Nanobody variants against a RelE/ParE family toxin

The target is a type II toxin-antitoxin system RelE/ParE family toxin from Alphaproteobacteria.

Target sequence: MQVILSRTATKALRRMPRTDATALLAKLDHWAATGQGDVRPLTGETGLFRLRHGDWRAIFEQRGDVLVLLIAHRREVCR

Starting nanobody, numbered sequentially along the chain: QLQLVESGGGLVQPGGSLRLSCAASGFNLKFRDMAWVRQPHGKGLEYIATIEALGSDAYYSDSVKGRFTISRDNAKNTLYLQMNSLKPEDTAMYYCARLLAYDGRTIEYKGQGTQVTVSS

Co-folded model of the target and the binder:
């Protein structure tokens, strides 16, 4: 199971503090490899999940691979 | 089942306005890059407006900039194209498209389209 980043998610990672971006990617890779991490279904959104690192959220689908649709600050995503 | 259904096309006089709608089902519009593309009869597809996932950041071709506005209503899972100051050269089949998340450019899925005809 691989992590695939959308264009929007890639742009967001480039604008994040480097340490946050590195940590978030490592957590996504760990989830893809093991199914472990701070992952919850996105409230009100069937088939979408969010993974948390600090104030950052990665919103993703999981259909074989982890497709990261976007990365945003917690205030910008629907919980 | 993933589906995009366009509506709101029709015959309109030059200088007129139309609002196109695209009802999406099977996925959440909010988390996808979306576009309106058009195809004049006998010509290729033209990307005319895109809207980025989550926010309202939108991009327009030079041919429609200032006249057309892309928007979405997340509660209704519906994408819109407000078309003002219509010209005969805007005559085309208009499609709602979901863009490939990886590149935000490639059409992943497109509806059947709605015809817009601008003539006197």
């Amino acid at each position: 199971m691989q992590v695939i980043l959308s264009r929007t998610a890639t742009k967001a990672l480039r604008r994040m503090p480097r340490t946050d971006a590195t940590a978030l990617l490592a957590k996504l890779d760990h989830w893809a490899a093991t199914g472990q991490g701070d992952v919850r279904p996105l409230t009100g959104e069937t088939g979408l999940f969010r993974l948390r690192h600090g104030d950052w959220r990665a919103i993703f689908e999981q259909r074989g691979d982890v497709l990261v649709l976007l990365i945003a600050h917690r205030r910008e995503v629907c919980r | 089942q993933l589906q995009l259904v366009e509506s709101g096309g029709g015959l309109v006089q030059p200088g007129g306005s139309l609002r196109l709608s695209c009802a999406a089902s099977g996925f959440n519009l909010k988390f996808r890059d979306m576009a309106w593309v058009r195809q004049p009869h006998g010509k290729g597809l033209e990307y005319i407006a895109t809207i980025e996932a989550l926010g309202s950041d939108a991009y327009y071709s030079d041919s429609v900039k200032g006249r057309f506005t892309i928007s979405r209503d997340n509660a209704k899972n519906t994408l819109y194209l407000q078309m003002n100051s219509l010209k005969p050269e805007d005559t085309a089949m208009y499609y709602c498209a979901r863009l490939l998340a990886y590149d935000g450019r490639t059409i992943e899925y497109k509806g059947q389209g709605t015809q817009v005809t601008v003539s006197s």

Every structure and outcome here comes from computation rather than measurement.

Candidate 1. From what the model says, R32K/Y102Q likely diminishes binding. In the parent sequence, meaning the best design so far, R32 forms a salt bridge with target E61 and rests against target L69, while Y102 shares a backbone hydrogen bond with target R7. The variant has no reliable predicted pose. Lysine keeps the charge, so arginine's reach or shape may matter, but the lost aromatic ring could equally be responsible.

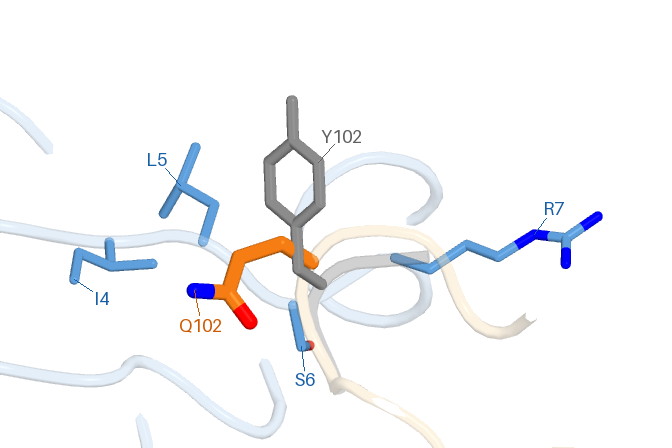
Y102Q beside target I4, L5, S6 and R7, with the old side chain in gray, the new one in orange and target residues in blue. Throughout, dashed lines are the polar contacts of just the one model drawn; some don't hold up in repeat predictions, and the text doesn't count them.

Candidate 2. Note on K30M/A101E/Y102A/G104E: predicted binding goes down sharply. Binder K30 and G104 only graze the target, whereas A101 and Y102 both hydrogen bond to the backbone of target R7, and A101 lies against target L67. The model cannot place the variant with confidence. A charged glutamate beside that leucine is a plausible problem, though it is not tested alone.

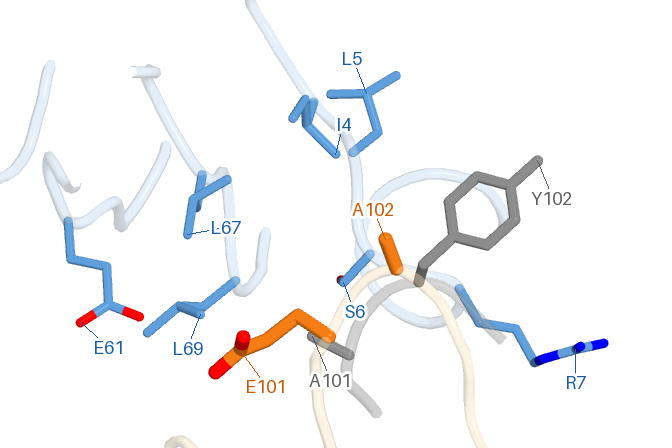
A101E/Y102A near target I4, S6, R7, E61, L67 and L69.

Candidate 3. When introduced into this binder, K30E/R32Q/L54F/D103I is predicted to impair binding severely. Glutamine cannot reproduce the salt bridge from R32 to target E61, and phenylalanine may be too bulky where L54 meets target L70 and E76. Binder K30 and D103 have little contact to lose. With no dependable pose, these explanations remain guesses, and the starting design stays the parent sequence.

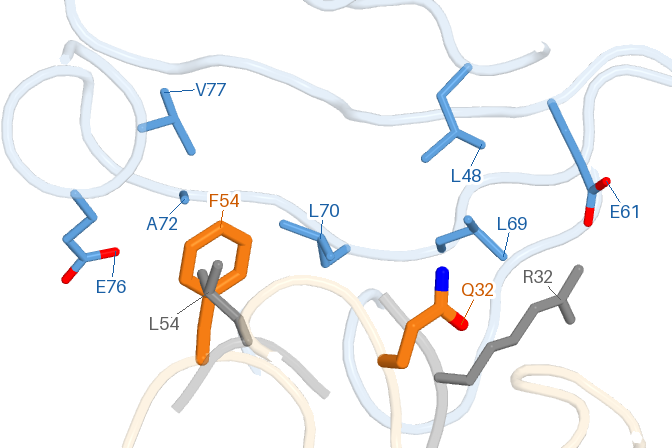
R32Q/L54F among target E61, L69, L70 and E76.

Candidate 4. Predicted binding after N28T/Y102I is stronger. T28 keeps the hydrogen bond and close contact that asparagine makes with target E45, although binder F31 loses its contact there. Position 102 trades a backbone hydrogen bond to target R7 for packing against target I4. That pairing of hydrophobic side chains may explain the gain, but neither replacement is isolated. Both enter the parent sequence.

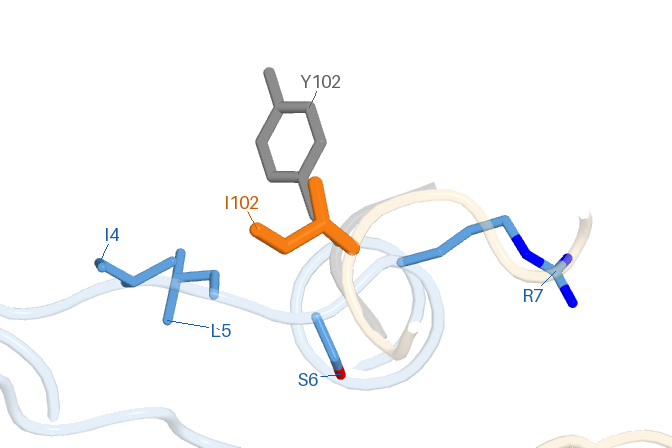
Y102I next to target I4, L5, S6 and R7.

Candidate 5. By the model's reckoning, T28N/G104E is a weaker binder than the parent sequence. The restored asparagine still reaches target E45, now through a backbone hydrogen bond. New salt bridges join E104 to target R7 and binder D57 to target K11. However, binder A101 loses its backbone bond to target R7, binder R32 leaves target L69, and binder R98 approaches the likewise positive target R63. These costs seem to outweigh the added charge pairs.

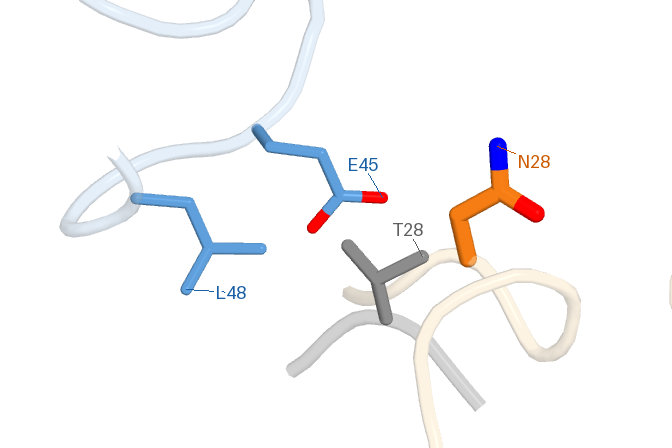
T28N beside target E45 and L48.

Candidate 6. From what the model says, D33H/I102Y/G104I likely reduces binding. D33 forms a salt bridge with target R7, which histidine exchanges for a hydrogen bond to target T8. Y102 meets target S6 and L67 instead of I4, bonding to the L67 backbone, while I104 remains at the fringe. Binder A101 again loses its backbone bond. The loss of two links to target R7 may be the reason for the decline.

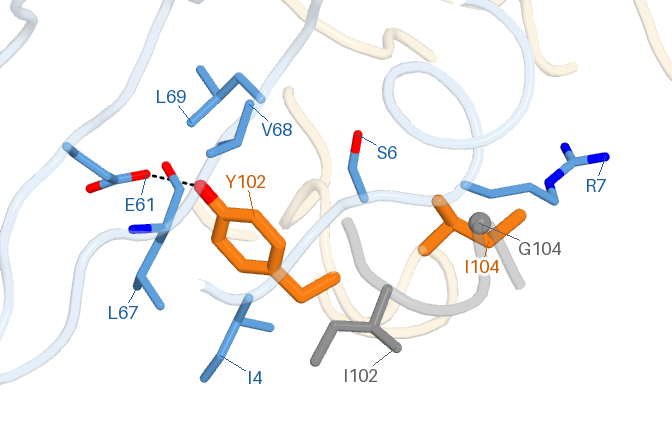
I102Y/G104I with target I4, S6, R7 and L67.

Candidate 7. Note on E52D/A101V/I102D: predicted binding goes up. The shorter D52 keeps both salt bridges, to target R7 and K11. V101 gives up alanine's backbone bond to target R7 and settles against target S6 and L67, while D102 only brushes target I4 and L5. Binder D33 and A53 gain hydrogen bonds to target T8, and F31 regains contact with target E45. Valine's larger nonpolar surface plausibly suits the leucine, though the credit cannot be divided. All three replacements carry forward.

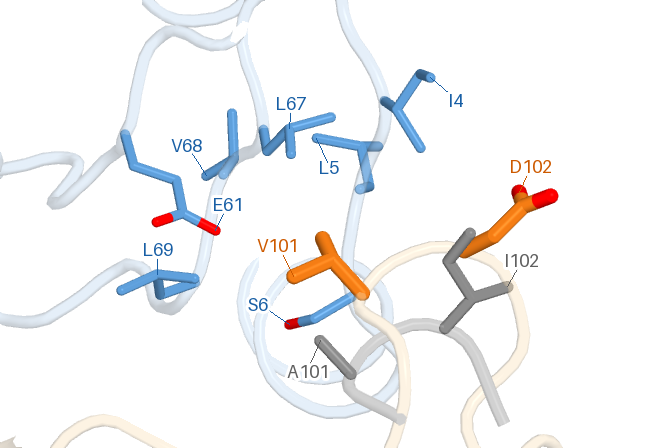
A101V/I102D alongside target I4, L5, S6 and L67.

Candidate 8. In this binder, F31R/R32Q/A53S/Y59D is expected to impair binding greatly. F31 normally sits against target L42, E45, L48 and L70, a mostly oily patch that probably suits arginine poorly. R32Q removes the charge paired with target E61. Y59D removes a side chain that leans on target R7 and hydrogen bonds to target K11, and A53S alters a residue touching target T8. No convincing pose emerges to show which loss matters most.

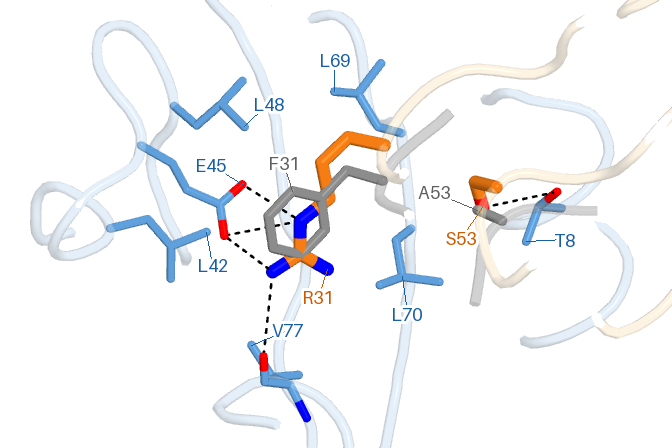
F31R/A53S near target T8, L42, E45, L48 and L70.

Candidate 9. Modelled binding after T28D/R32M/Y59W is much weaker. In the parent sequence, each position has a polar partner on the target: E45 for T28, E61 for R32 and K11 for Y59. Aspartate could repel the first, methionine cannot form a salt bridge with the second, and tryptophan has no hydroxyl to offer the third. This is chemical inference, since the variant's placement is uncertain.

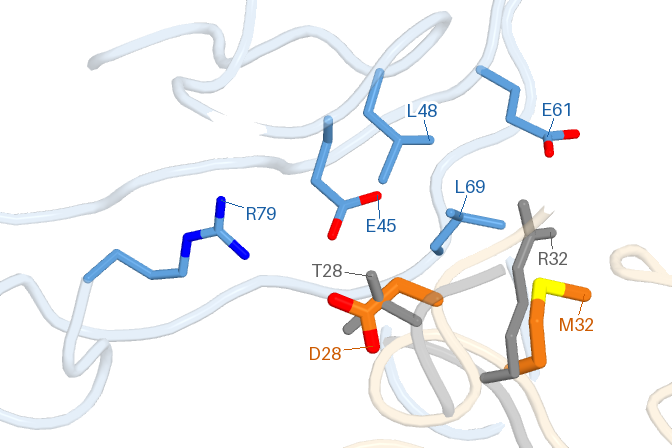
T28D/R32M with target E45, L48, E61 and L69.

Candidate 10. By the model's reckoning, F31K/D33H/A53Q binds far more weakly than the parent sequence. Lysine puts a charge where the F31 ring meets the target's leucines, and the other replacements alter two residues that hydrogen bond to target T8. Glutamine may also crowd the space alanine occupies. There is no trustworthy pose, but the result fits a preference for a large, mostly nonpolar ring at position 31.

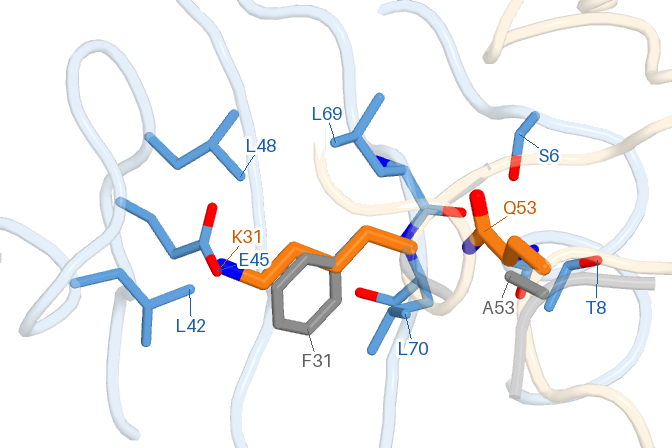
F31K/A53Q laid onto the earlier design's pose, near target T8, L42, E45, L48 and L70.

Candidate 11. From what the model says, K30R/E108D likely diminishes binding. Both replacements preserve charge. K30 hydrogen bonds to the backbone of target R79, whereas R30 merely skims target L70. D108 keeps the salt bridge to target R63 and avoids the nearby negative charge of target E61, which looks harmless. The lost hydrogen bond is the visible cost, although the pair cannot establish it as the cause.

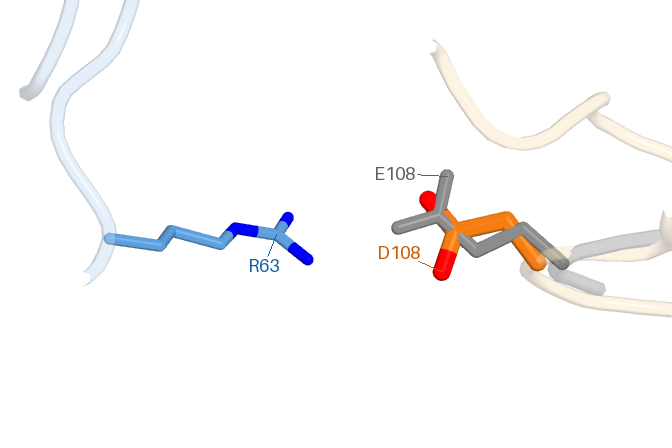
E108D beside target R63.

Candidate 12. Note on D52E/E108D: computed binding goes down. E52 still bridges to target R7 and K11, and D108 to target R63, so the local contacts explain little. The losses appear elsewhere: binder T28 no longer nestles against target E45, F31 leaves target L48, and D57 loses a salt bridge to target R15. Binder R32 also nears the positive target R63. Changing side-chain lengths may shift how the whole binder sits.

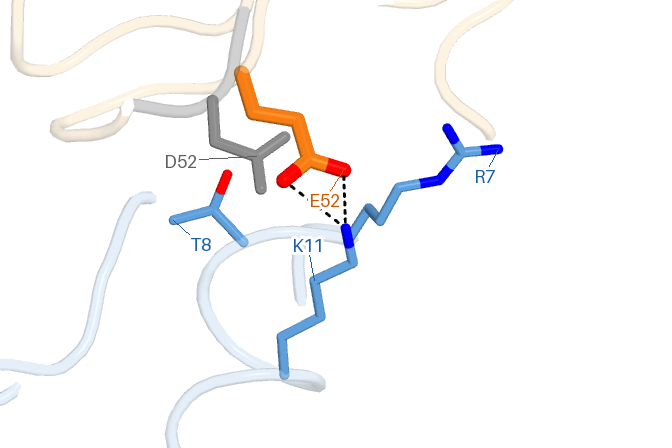
D52E next to target R7, T8 and K11.

Candidate 13. When introduced into this binder, F31Y/R32Y/D52E/V101P has about no effect on predicted binding. Y31 covers the same patch as phenylalanine. Y32 hydrogen bonds to target E61 and stays against target L69, while binder R98 picks up a salt bridge to that glutamate, perhaps compensating for the missing arginine. E52 bridges to target K11 but not R7, and P101 lies against target L67 and L69. The parent sequence is retained.

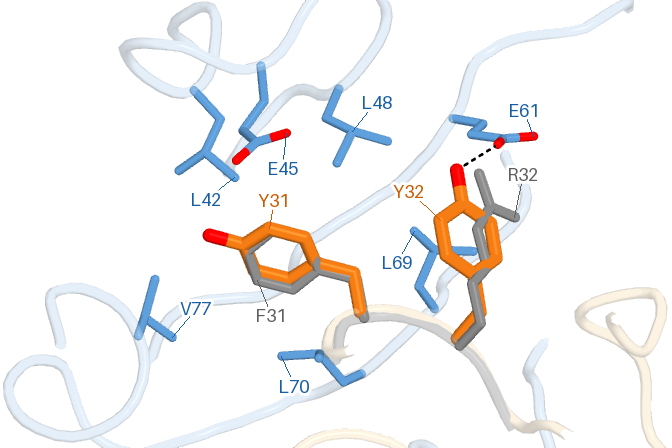
F31Y/R32Y among target L42, E45, L48, E61, L69 and L70.

Candidate 14. Predicted binding after K30R/D102Y/E108D is about the same. R30 again lacks the bond to target R79, and D108 keeps its bridge to target R63. Unlike aspartate, Y102 fits against target I4 and L67 and hydrogen bonds to target D65. Only D102Y separates this variant from candidate 11, so tyrosine appears to recover what the other two cost, even as binder D57 and Y59 each lose a polar contact. The parent sequence stays unchanged.

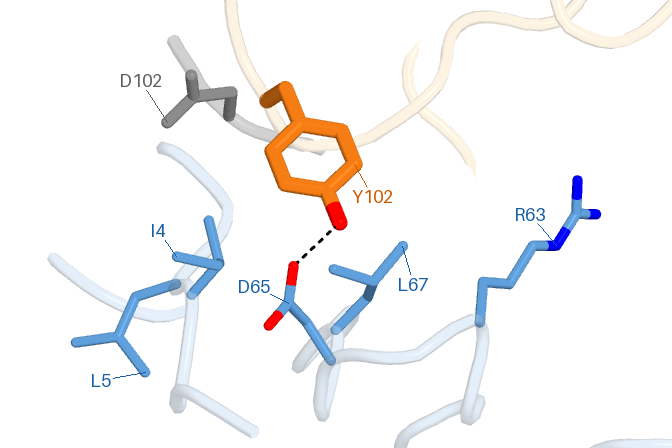
D102Y with target I4, L5, R63, D65 and L67.

Candidate 15. By the model's reckoning, K30R/D33S is a much weaker binder than the parent sequence. R30 now hydrogen bonds to the backbone of target E76, V77 and R79, but S33 loses the bond to target T8. Salt bridges from binder D52 to target K11 and from D57 to target R15 also disappear, and F31 gains target I59 while losing E45. Because K30R appears in milder outcomes, suspicion falls on D33S and its possible effect on the surrounding polar network.

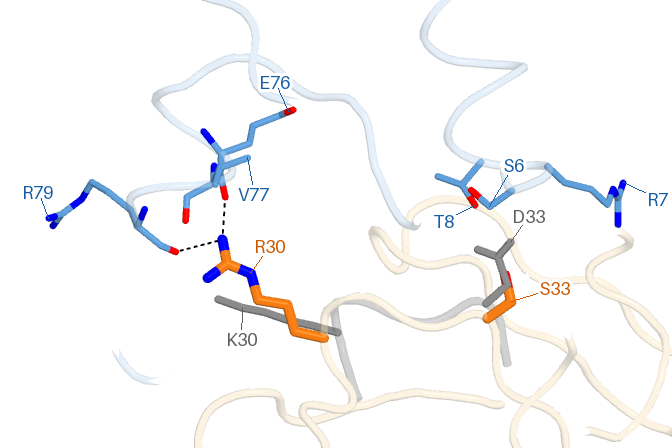
K30R/D33S near target R7, T8, E76, V77 and R79.

Candidate 16. From what the model says, F31H/D52S/L54F/V101P likely diminishes binding by a wide margin. Histidine offers the target's leucine patch a smaller, more polar ring, serine removes the charge facing target R7 and K11, and phenylalanine adds bulk near target L70. Proline at 101 is tolerated in candidate 13, making it a less obvious suspect. The model finds no reliable arrangement against which to check these ideas.

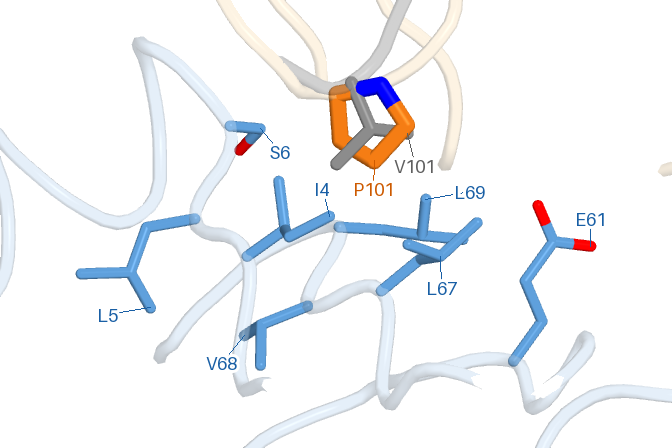
V101P beside target I4, L5, S6, L67 and L69.

Candidate 17. Note on K30R/D52E/D102Y/E108D: predicted binding goes up. Y102 lies against target I4, D65 and L67, with hydrogen bonds to D65 and the backbone of target R63. E52 rests on target R7 and bridges to target K11, D108 still pairs with target R63, and R30 makes only glancing contact. Binder V101 gains target L5, although D33 loses its bond to target T8 and F31 leaves target L48. Only D52E distinguishes this from candidate 14, so glutamate helps here, perhaps by reseating the binder, despite belonging to an unfavorable pair in candidate 12. All four replacements are kept.

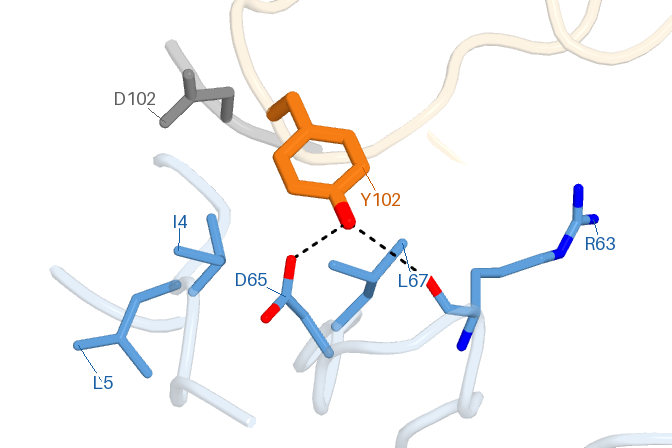
D102Y among target I4, L5, R63, D65 and L67.

Candidate 17 is the best design overall. It is predicted to bind far better than the start, with moderate confidence in its modelled interface. Positions 52 and 102 end with their starting residues, leaving a net difference of N28T/K30R/A101V/E108D.

Final sequence: QLQLVESGGGLVQPGGSLRLSCAASGFTLRFRDMAWVRQPHGKGLEYIATIEALGSDAYYSDSVKGRFTISRDNAKNTLYLQMNSLKPEDTAMYYCARLLVYDGRTIDYKGQGTQVTVSS

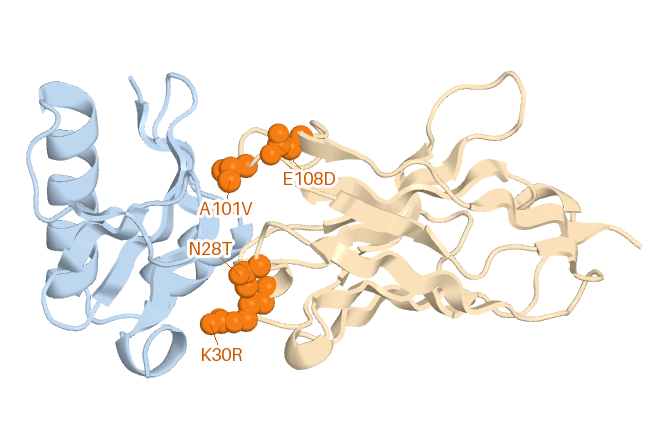
The whole final complex, with the target in pale blue, the binder in pale orange and side chains that differ from the start as orange spheres.

For this target, the predictions favor covering two hydrophobic areas. Binder position 31 suits phenylalanine or tyrosine against the patch around target L42 and L70. Positions 101 and 102 cover the strands carrying target I4, L5, L67 and L69. The best combination there is a compact valine followed by tyrosine, which provides both packing and hydrogen bonds.

Around those areas, the predictions favor matched polar partners. Position 32 should reach target E61 while touching L69, as arginine does and tyrosine can in one combination. Position 52 suits an acid facing target R7 and K11, with the better length depending on the other residues. Threonine at 28 meets target E45, tyrosine at 59 meets target R7 and K11, and an acid at 108 pairs with target R63.

The predictions disfavor variants carrying arginine, lysine or histidine at 31, lysine, glutamine or methionine at 32, histidine or serine at 33, phenylalanine at 54, or glutamate at 101. Each appears only alongside other replacements, so these warnings are provisional. Extra polar contacts from positions 30 and 104 do not appear to repay losses in the rest of the interface.